# Reading a Nanobody Interface Through Its Substitutions

The surface covered by this nanobody consists of two helical stretches and a neighboring loop, where nonpolar side chains lie among charged ones. It belongs to a histidine phosphatase family protein from a Dehalococcoidia bacterium.

Target sequence: MRLFLVRHGQSTYNRDGLGLGREDPPLTDLGLRQTVAAVERLAGERVDRILASPLERAAAIARGLADRTGAPLETREELIEMDVGETEGLPFREMRERFPAFIEAWRAPDPADVVMPGGESLAQVAARLEPLAAELHTFPDEDTVVAVSHNFVVRLLICRLLDLEVAAFRAFSLDLASVSTLSLRAGQASVRTLNNRCHLPADPNTGA

Starting nanobody: EVQLVESGGGLVQAGGSLRLSCVASGITLSRDLNAWYRQPPGNERDWVATIVYSLIQYADSVKGRFTVSRDNAKNTLYLQMNSLEPEDTATYYCWDYRNEIWGQGTLVTVSS

Modelled complex:
Amino acid sequence: MRLFLVRHGQSTYNRDGLGLGREDPPLTDLGLRQTVAAVERLAGERVDRILASPLERAAAIARGLADRTGAPLETREELIEMDVGETEGLPFREMRERFPAFIEAWRAPDPADVVMPGGESLAQVAARLEPLAAELHTFPDEDTVVAVSHNFVVRLLICRLLDLEVAAFRAFSLDLASVSTLSLRAGQASVRTLNNRCHLPADPNTGA
Amino acid sequence: EVQLVESGGGLVQAGGSLRLSCVASGITLSRDLNAWYRQPPGNERDWVATIVYSLIQYADSVKGRFTVSRDNAKNTLYLQMNSLEPEDTATYYCWDYRNEIWGQGTLVTVSS
Repeated sequence: MRLFLVRHGQSTYNRDGLGLGREDPPLTDLGLRQTVAAVERLAGERVDRILASPLERAAAIARGLADRTGAPLETREELIEMDVGETEGLPFREMRERFPAFIEAWRAPDPADVVMPGGESLAQVAARLEPLAAELHTFPDEDTVVAVSHNFVVRLLICRLLDLEVAAFRAFSLDLASVSTLSLRAGQASVRTLNNRCHLPADPNTGA
Repeated sequence: EVQLVESGGGLVQAGGSLRLSCVASGITLSRDLNAWYRQPPGNERDWVATIVYSLIQYADSVKGRFTVSRDNAKNTLYLQMNSLEPEDTATYYCWDYRNEIWGQGTLVTVSS
């Protein structure tokens, strides 16, 4: 089974450097172009199933891919972004001022049990992904599955599929609208590509 | 040849409704990033709405009053305009990001 993991395109909160979880800000003009680019990248693949977060910024890629391929699309609540609680909509400087103890704990080497103020911990997100990780191993070996989600969720799902600790999520980056590819076979997963951006235009604001 | 043609404009009383059409040829709307803009008399073009596949985003000034829809069989994008106000008076244009083309526009006049 081939698994494509896709992070959504740029929203206004991403552009403005704001904490982003369960709110559903619109995509920027760049985010809309990234959405088209991600769909075009994947439309040439065999796609047997599409799984998507309910949030519009992620659902946009999933719906576009369903329109292009005719593949069934299923909304999955477990793919919703981490609840970042009271850090939602705040720039990092304001988070540090209002939640200094949280920021200090979050920066520790293993923040798995650190709870966002009024939100989730990484461990809680990993726990809700456990049934999905198990389900992904049940799909036919010849199938291609695309899952469209968010920064924390995709990174934690990769860690879980590779049987890594939650803290390993810091070992890699996933850029907006990037595509990562895993192979799942015989109860094991391997990374084929990670954070692939070849389909995306250069963005000087993201350090490309 | 890629072409966008708007129609359905006209004169309407305040509080009334109109449905604009944008017929595309040479492109497939289900794959493309398209937008509605409007140009009020003597002003610059203002963004109204954007569609990418099935995602639609609206300007705040038209939310809840305007609705974008698509008919894939006719390769046509629609703008349903309800509760029209005199400030909605403008020439309305389709825009296609991929080919960077405008339609010719359709005039909407809302009288008080």

All structures and binding changes here are computed predictions, and none has been measured. Residues are numbered sequentially along each chain, without an antibody numbering scheme.

In the starting model, the binder's Leu33 (CDR1) and Thr50 and Val52 (CDR2) gather around target Leu32, while its Arg31 lies against target Arg68. The rest of the CDR2 contact runs across target residues from Pro26 to Gly64. From CDR3, Tyr97 hydrogen-bonds to target Asp29, and Arg98 forms a salt bridge with target Glu40. Each variant is made from, and compared with, the best design so far, called the incumbent.

## 1. Tyr53 to Val

Within the binder, changing Tyr53 to Val greatly decreases predicted affinity for the target. This CDR2 tyrosine lies across target Val36, Val39 and Gly64, bridging both helical stretches. The variant cannot be placed reliably on the target, perhaps because valine is too short to span that surface.

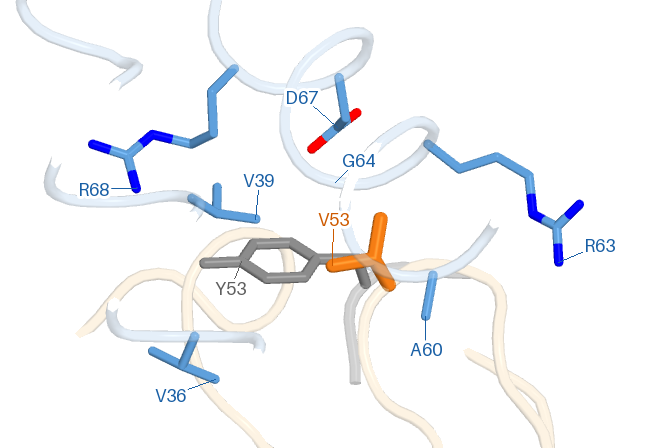
Tyr53 to Val near target Val36, Val39 and Gly64, with the old side chain gray, the new one orange and target residues blue. Only one of the repeated predictions is pictured each time, with dashes for its possible hydrogen bonds; the text goes by what most predictions agree on, which may be fewer bonds.

## 2. Arg31 to Gly and Val52 to Gln

The variant combining Arg31 to Gly with Val52 to Gln is predicted to be strongly affinity-lowering. No dependable binding mode emerges. Glycine removes a like-charge pairing with target Arg68 but also the side chain that touched it, while glutamine brings a polar amide toward target Leu32. Either could be responsible.

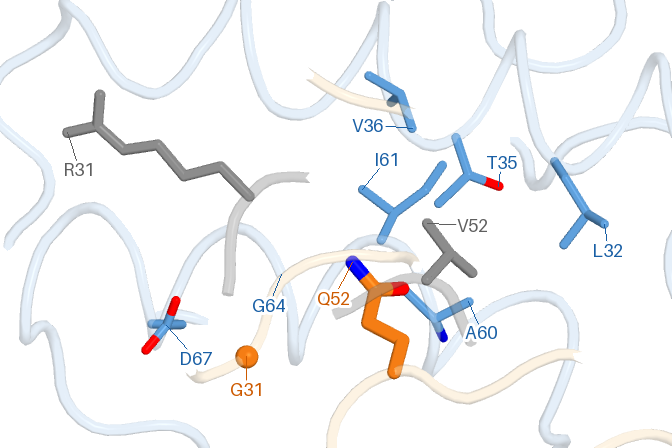
Arg31 to Gly and Val52 to Gln, with target Leu32, Val36 and Asp67.

## 3. Tyr53 to Trp and Ser54 to Arg

Consider Tyr53 to Trp with Ser54 to Arg, which together are expected to worsen binding severely. The complex becomes uncertain. Tryptophan may crowd the target valines, and arginine places a positive charge where serine touched target Arg63, but the two effects cannot be separated.

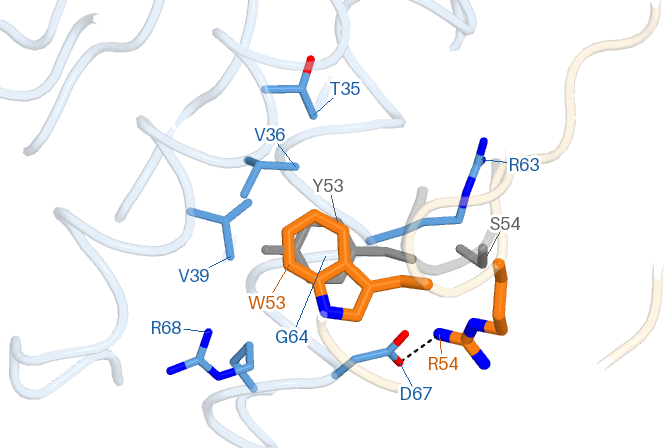
Tyr53 to Trp and Ser54 to Arg, with target Val36, Val39 and Arg63.

## 4. Gln57 to Tyr

All told, the Gln57 to Tyr variant is predicted to bind more weakly. The CDR2 glutamine rests against target Pro26 and hydrogen-bonds to the backbone of target Leu27. A rigid aromatic ring probably cannot reproduce that geometry, although the variant's placement is too doubtful to confirm this.

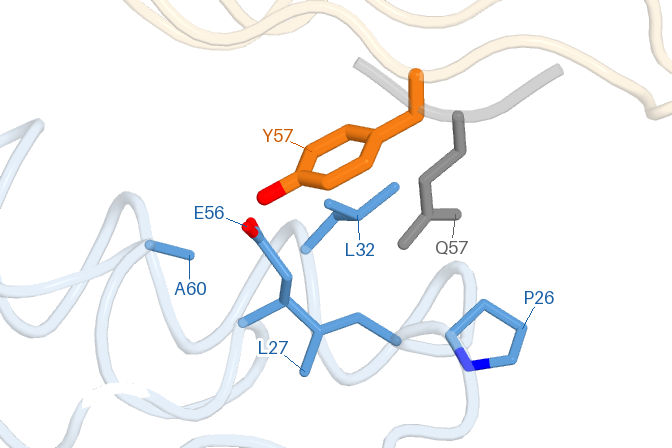
Gln57 to Tyr beside target Pro26 and Leu27.

## 5. Leu33 to Glu

Changing the binder's Leu33 to Glu sharply decreases modelled affinity. The leucine makes a nonpolar contact with target Leu32, and with glutamate no convincing complex is found. A likely cost is stripping water from a carboxylate to bring it against a hydrocarbon surface.

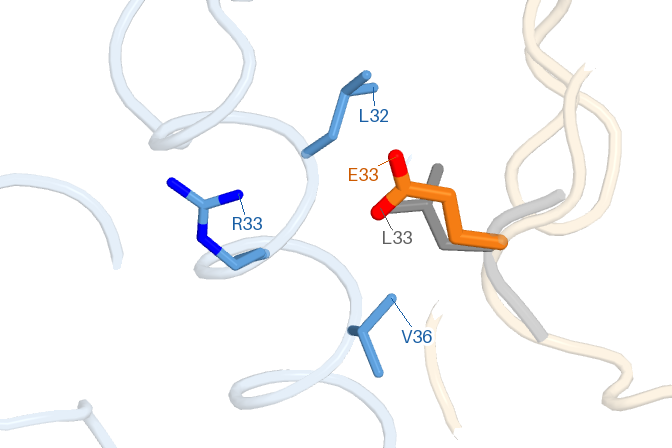
Leu33 to Glu, with target Leu32, Arg33 and Val36.

## 6. Gln57 to Arg

The Gln57 to Arg variant is computed to be strongly affinity-lowering. Its position on the target is unresolved. Arginine can donate hydrogen bonds, but it is longer than glutamine and charged, so the fit against target Pro26 and Leu27 seems to need more than a polar side chain.

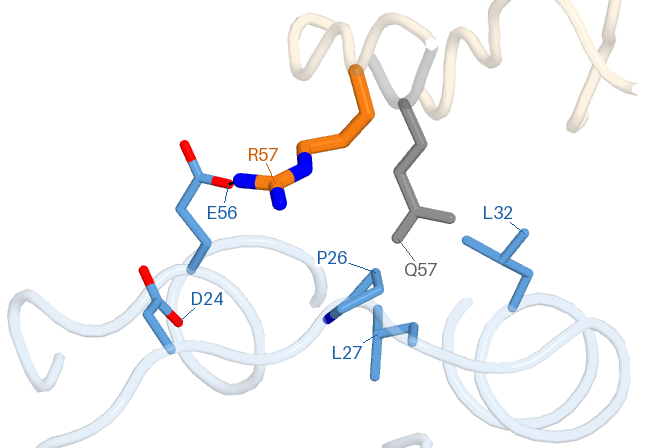
Gln57 to Arg near target Asp24, Pro26 and Leu27.

## 7. Leu55 to Pro

Consider Leu55 to Pro, which is predicted to worsen binding greatly. This CDR2 leucine contacts target Glu56 and Ala60, whereas the variant yields no trustworthy arrangement. Proline has less reach and restricts the backbone, so it may both give up the contact and distort the loop.

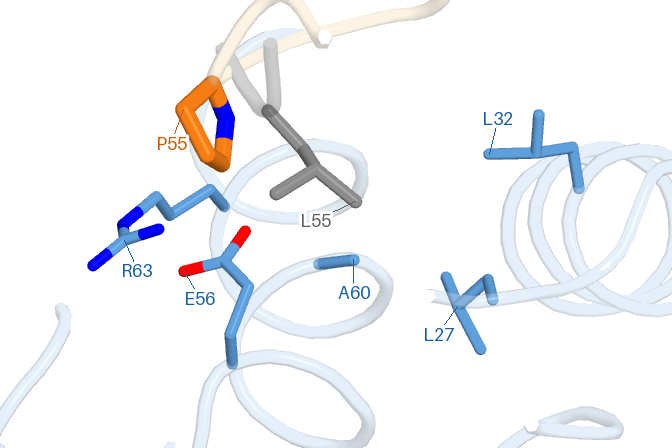
Leu55 to Pro, with target Glu56, Ala60 and Arg63.

## 8. Ser54 to Met

Overall, the Ser54 to Met variant is expected to bind far more weakly. The binder's serine sits against target Arg63, and methionine leaves the docking in doubt. Since the new side chain is uncharged, the result suggests limited room or a local preference of CDR2 for serine.

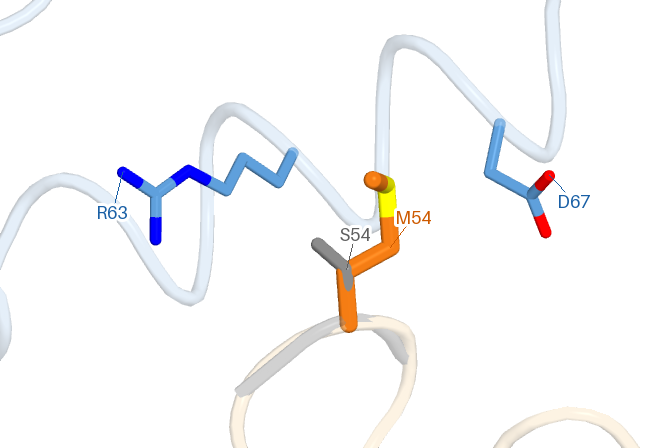
Ser54 to Met near target Arg63 and Asp67.

## 9. Tyr53 to Ser

Within the binder, changing Tyr53 to Ser causes a large drop in predicted affinity. No well-defined complex remains. Serine keeps a hydroxyl but, like valine, lacks the ring, which supports the idea that target Val36, Val39 and Gly64 need a large side chain to cover them.

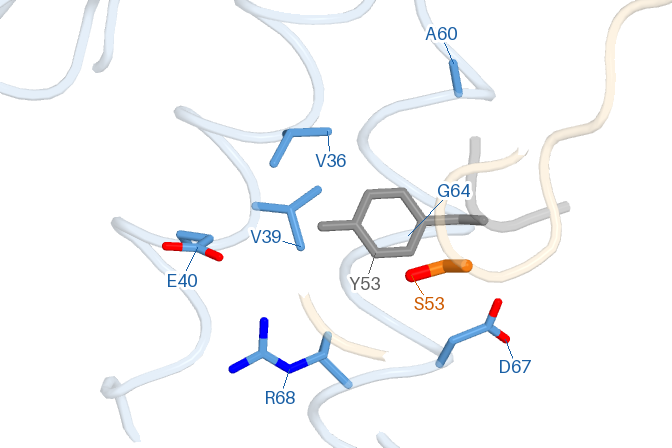
Tyr53 to Ser, with target Val36, Val39 and Gly64.

## 10. Leu33 to Ile

The Leu33 to Ile variant is predicted to be affinity-enhancing. Leucine touched only target Leu32, but isoleucine also reaches target Arg33 and Val36. Elsewhere, binder Tyr53 gains contact with target Thr35, and binder Tyr97 settles against target Asp29. Moving the branch closer to the backbone apparently suits this helix while preserving the nonpolar character that glutamate lacked. This variant becomes the incumbent.

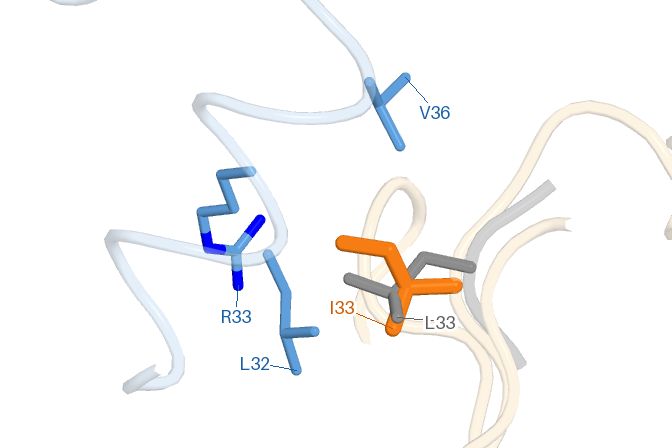
Leu33 to Ile beside target Leu32, Arg33 and Val36.

## 11. Ser54 to Arg and Tyr97 to Asn

Consider Ser54 to Arg with Tyr97 to Asn, a pair expected to worsen binding severely. The incumbent's Tyr97 hydrogen-bonds to target Asp29 and leans on both Asp29 and Arg33, but the variant has no reliable placement. Arginine at binder position 54 is suspect, given the methionine result, though asparagine may also contribute.

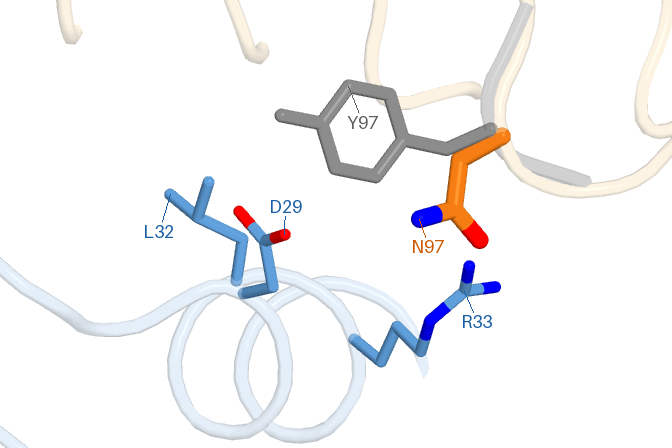
Tyr97 to Asn, with the variant superimposed on the earlier design's pose near target Asp29 and Arg33.

## 12. Tyr53 to Phe and Gln57 to Phe

Taken together, Tyr53 to Phe and Gln57 to Phe give a variant predicted to bind far more weakly. Its binding mode is uncertain. The first substitution removes only a hydroxyl from the ring covering the target valines, while the second removes the amide that bonds to target Leu27. Earlier results make the second a plausible cause, without isolating it.

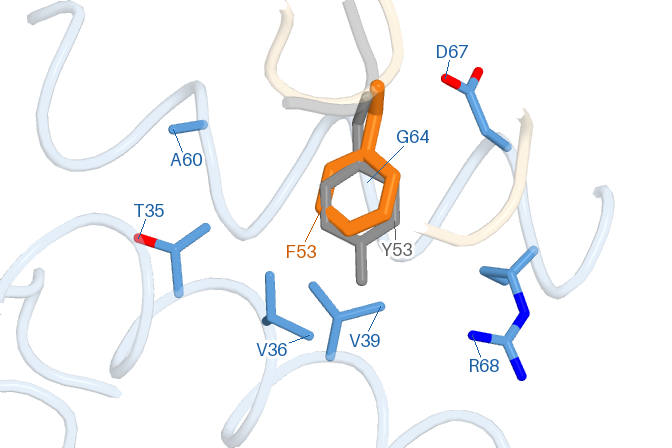
Tyr53 to Phe, with target Thr35, Val36, Val39 and Gly64.

## 13. Tyr97 to Asp

Changing the binder's Tyr97 to Asp increases computed affinity. The ring contacts and the hydrogen bond to target Asp29 give way to a salt bridge with target Arg33, and binder Tyr53 loses its contact with target Thr35. Charge pairing, which neutral asparagine could not supply, appears to outweigh these losses. The new incumbent carries Ile33 and Asp97.

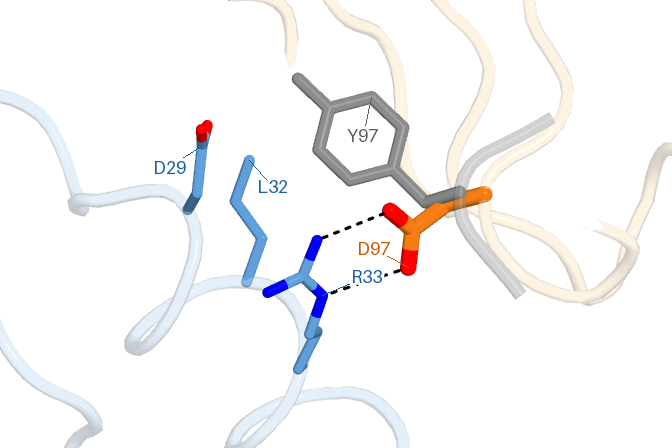
Tyr97 to Asp near target Asp29, Leu32 and Arg33.

## 14. Tyr53 to Met

The Tyr53 to Met variant is predicted to be affinity-lowering. Methionine still reaches target Val36, Val39 and Gly64, and binder Leu55 picks up a contact with target Glu56 that it also made at the start. However, the salt bridge from binder Arg98 to target Glu40 disappears. A flexible chain may cover the patch without holding the binder as precisely as a ring does.

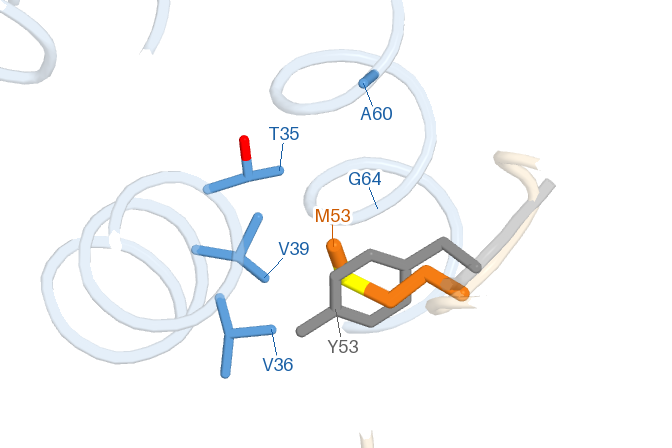
Tyr53 to Met, with target Val36, Val39 and Gly64.

## 15. Thr28 to Asp and Arg31 to Tyr

Consider the CDR1 substitutions Thr28 to Asp and Arg31 to Tyr, which together are expected to improve binding. Tyrosine keeps the contact with target Arg68 while removing the repulsion between neighboring positive charges. Neither threonine nor aspartate at binder position 28 touches the target consistently. The contacts therefore point toward Tyr31, but neither substitution is tested alone. Both pass into the new incumbent.

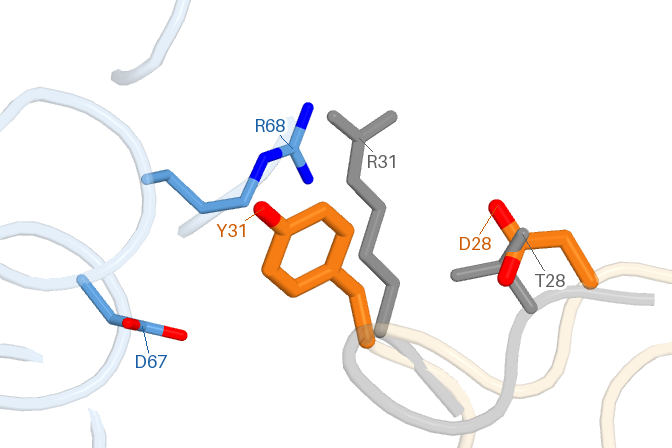
Thr28 to Asp and Arg31 to Tyr, with target Asp67 and Arg68.

## 16. Val52 to Ile and Tyr53 to Phe

All told, the variant with Val52 to Ile and Tyr53 to Phe is predicted to bind more weakly. The incumbent's Val52 only grazes target Leu32 and Val36, whereas isoleucine sits firmly against Val36. Phenylalanine keeps the tyrosine's contacts and adds target Thr35. These contacts do not explain the decline, and neither substitution can be singled out.

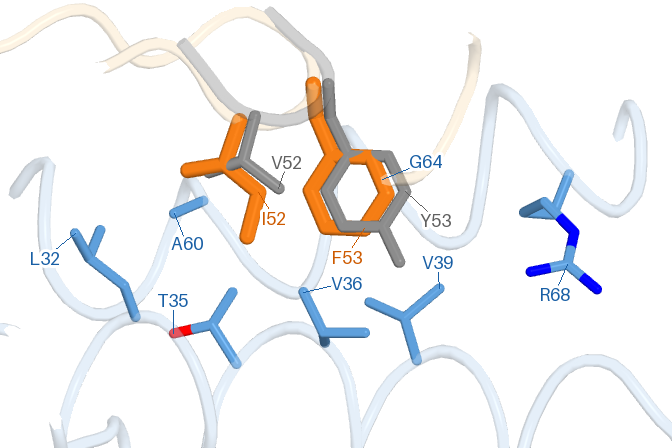
Val52 to Ile and Tyr53 to Phe, with target Leu32, Thr35, Val36 and Val39.

## 17. Ser54 to Pro

Within the binder, changing Ser54 to Pro greatly decreases modelled affinity. The incumbent's serine merely brushes target Arg63, yet proline leaves no credible docking. Alongside the methionine result, this suggests that serine matters for the shape or close fit of CDR2 more than for its own contact.

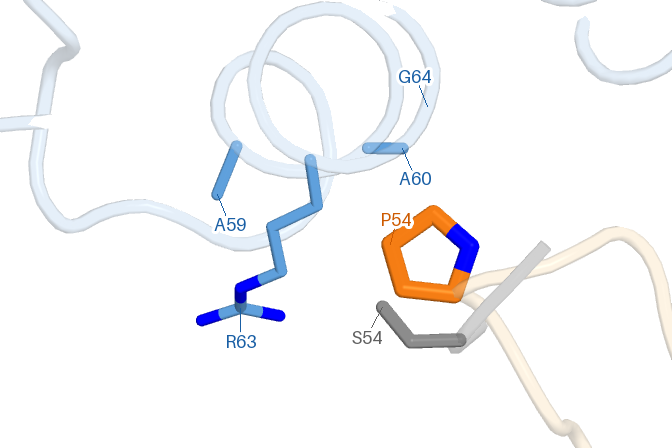
Ser54 to Pro, with the variant overlaid on the earlier design's pose near target Ala60 and Arg63.

## 18. Asn34 to Met

The Asn34 to Met variant is predicted to be roughly affinity-preserving. Neither side chain at this CDR1 position makes lasting contact with the target, consistent with the lack of a clear change. The incumbent keeps Asn34.

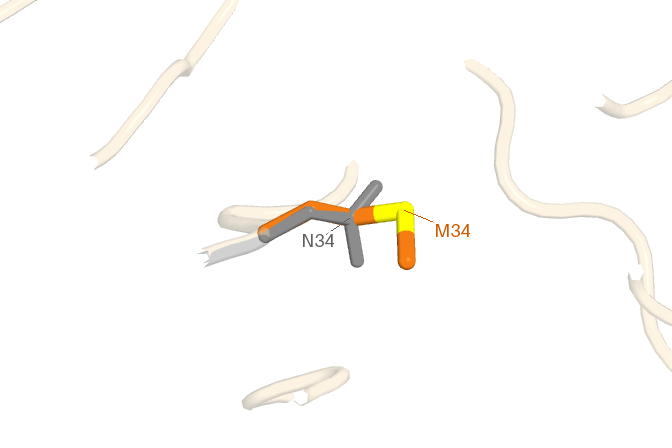
Asn34 to Met, with no target residue close enough to be drawn.

## The final design

The best design overall is variant 15, which carries Thr28 to Asp, Arg31 to Tyr, Leu33 to Ile and Tyr97 to Asp. Its interface is modelled with confidence, and it is predicted to bind far better than the starting nanobody.

Final sequence: EVQLVESGGGLVQAGGSLRLSCVASGIDLSYDINAWYRQPPGNERDWVATIVYSLIQYADSVKGRFTVSRDNAKNTLYLQMNSLEPEDTATYYCWDDRNEIWGQGTLVTVSS

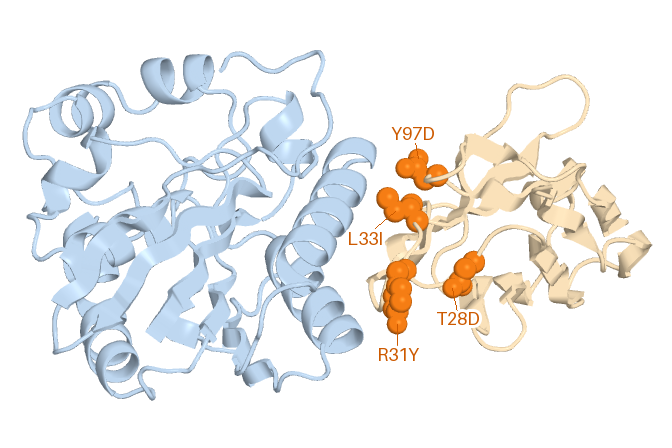
The whole final complex, with the target pale blue, the binder pale orange and side chains that differ from the start as orange spheres.

## What this target wants from a binder

The predictions favor close nonpolar contact with the helices. Isoleucine at binder position 33 covers target Leu32, Arg33 and Val36. Tyrosine at position 53 spans target Val36, Val39 and Gly64, and Leu55 meets target Glu56 and Ala60. At the target's loop, the preferred residue is the binder's Gln57, whose amide bonds to the Leu27 backbone.

Around these contacts, the predictions favor complementary charge: binder Asp97 for target Arg33 and binder Arg98 for target Glu40, although position 98 is never varied. Opposite target Arg68, they favor a neutral Tyr31, with the caveat that it is tested only alongside Asp28.

They disfavor glutamate at binder position 33, smaller or more flexible side chains at 53, tyrosine or arginine at 57, and proline at 54 or 55. Ser54 is best retained despite its light contact, since every variant that replaces it is predicted to bind far more weakly.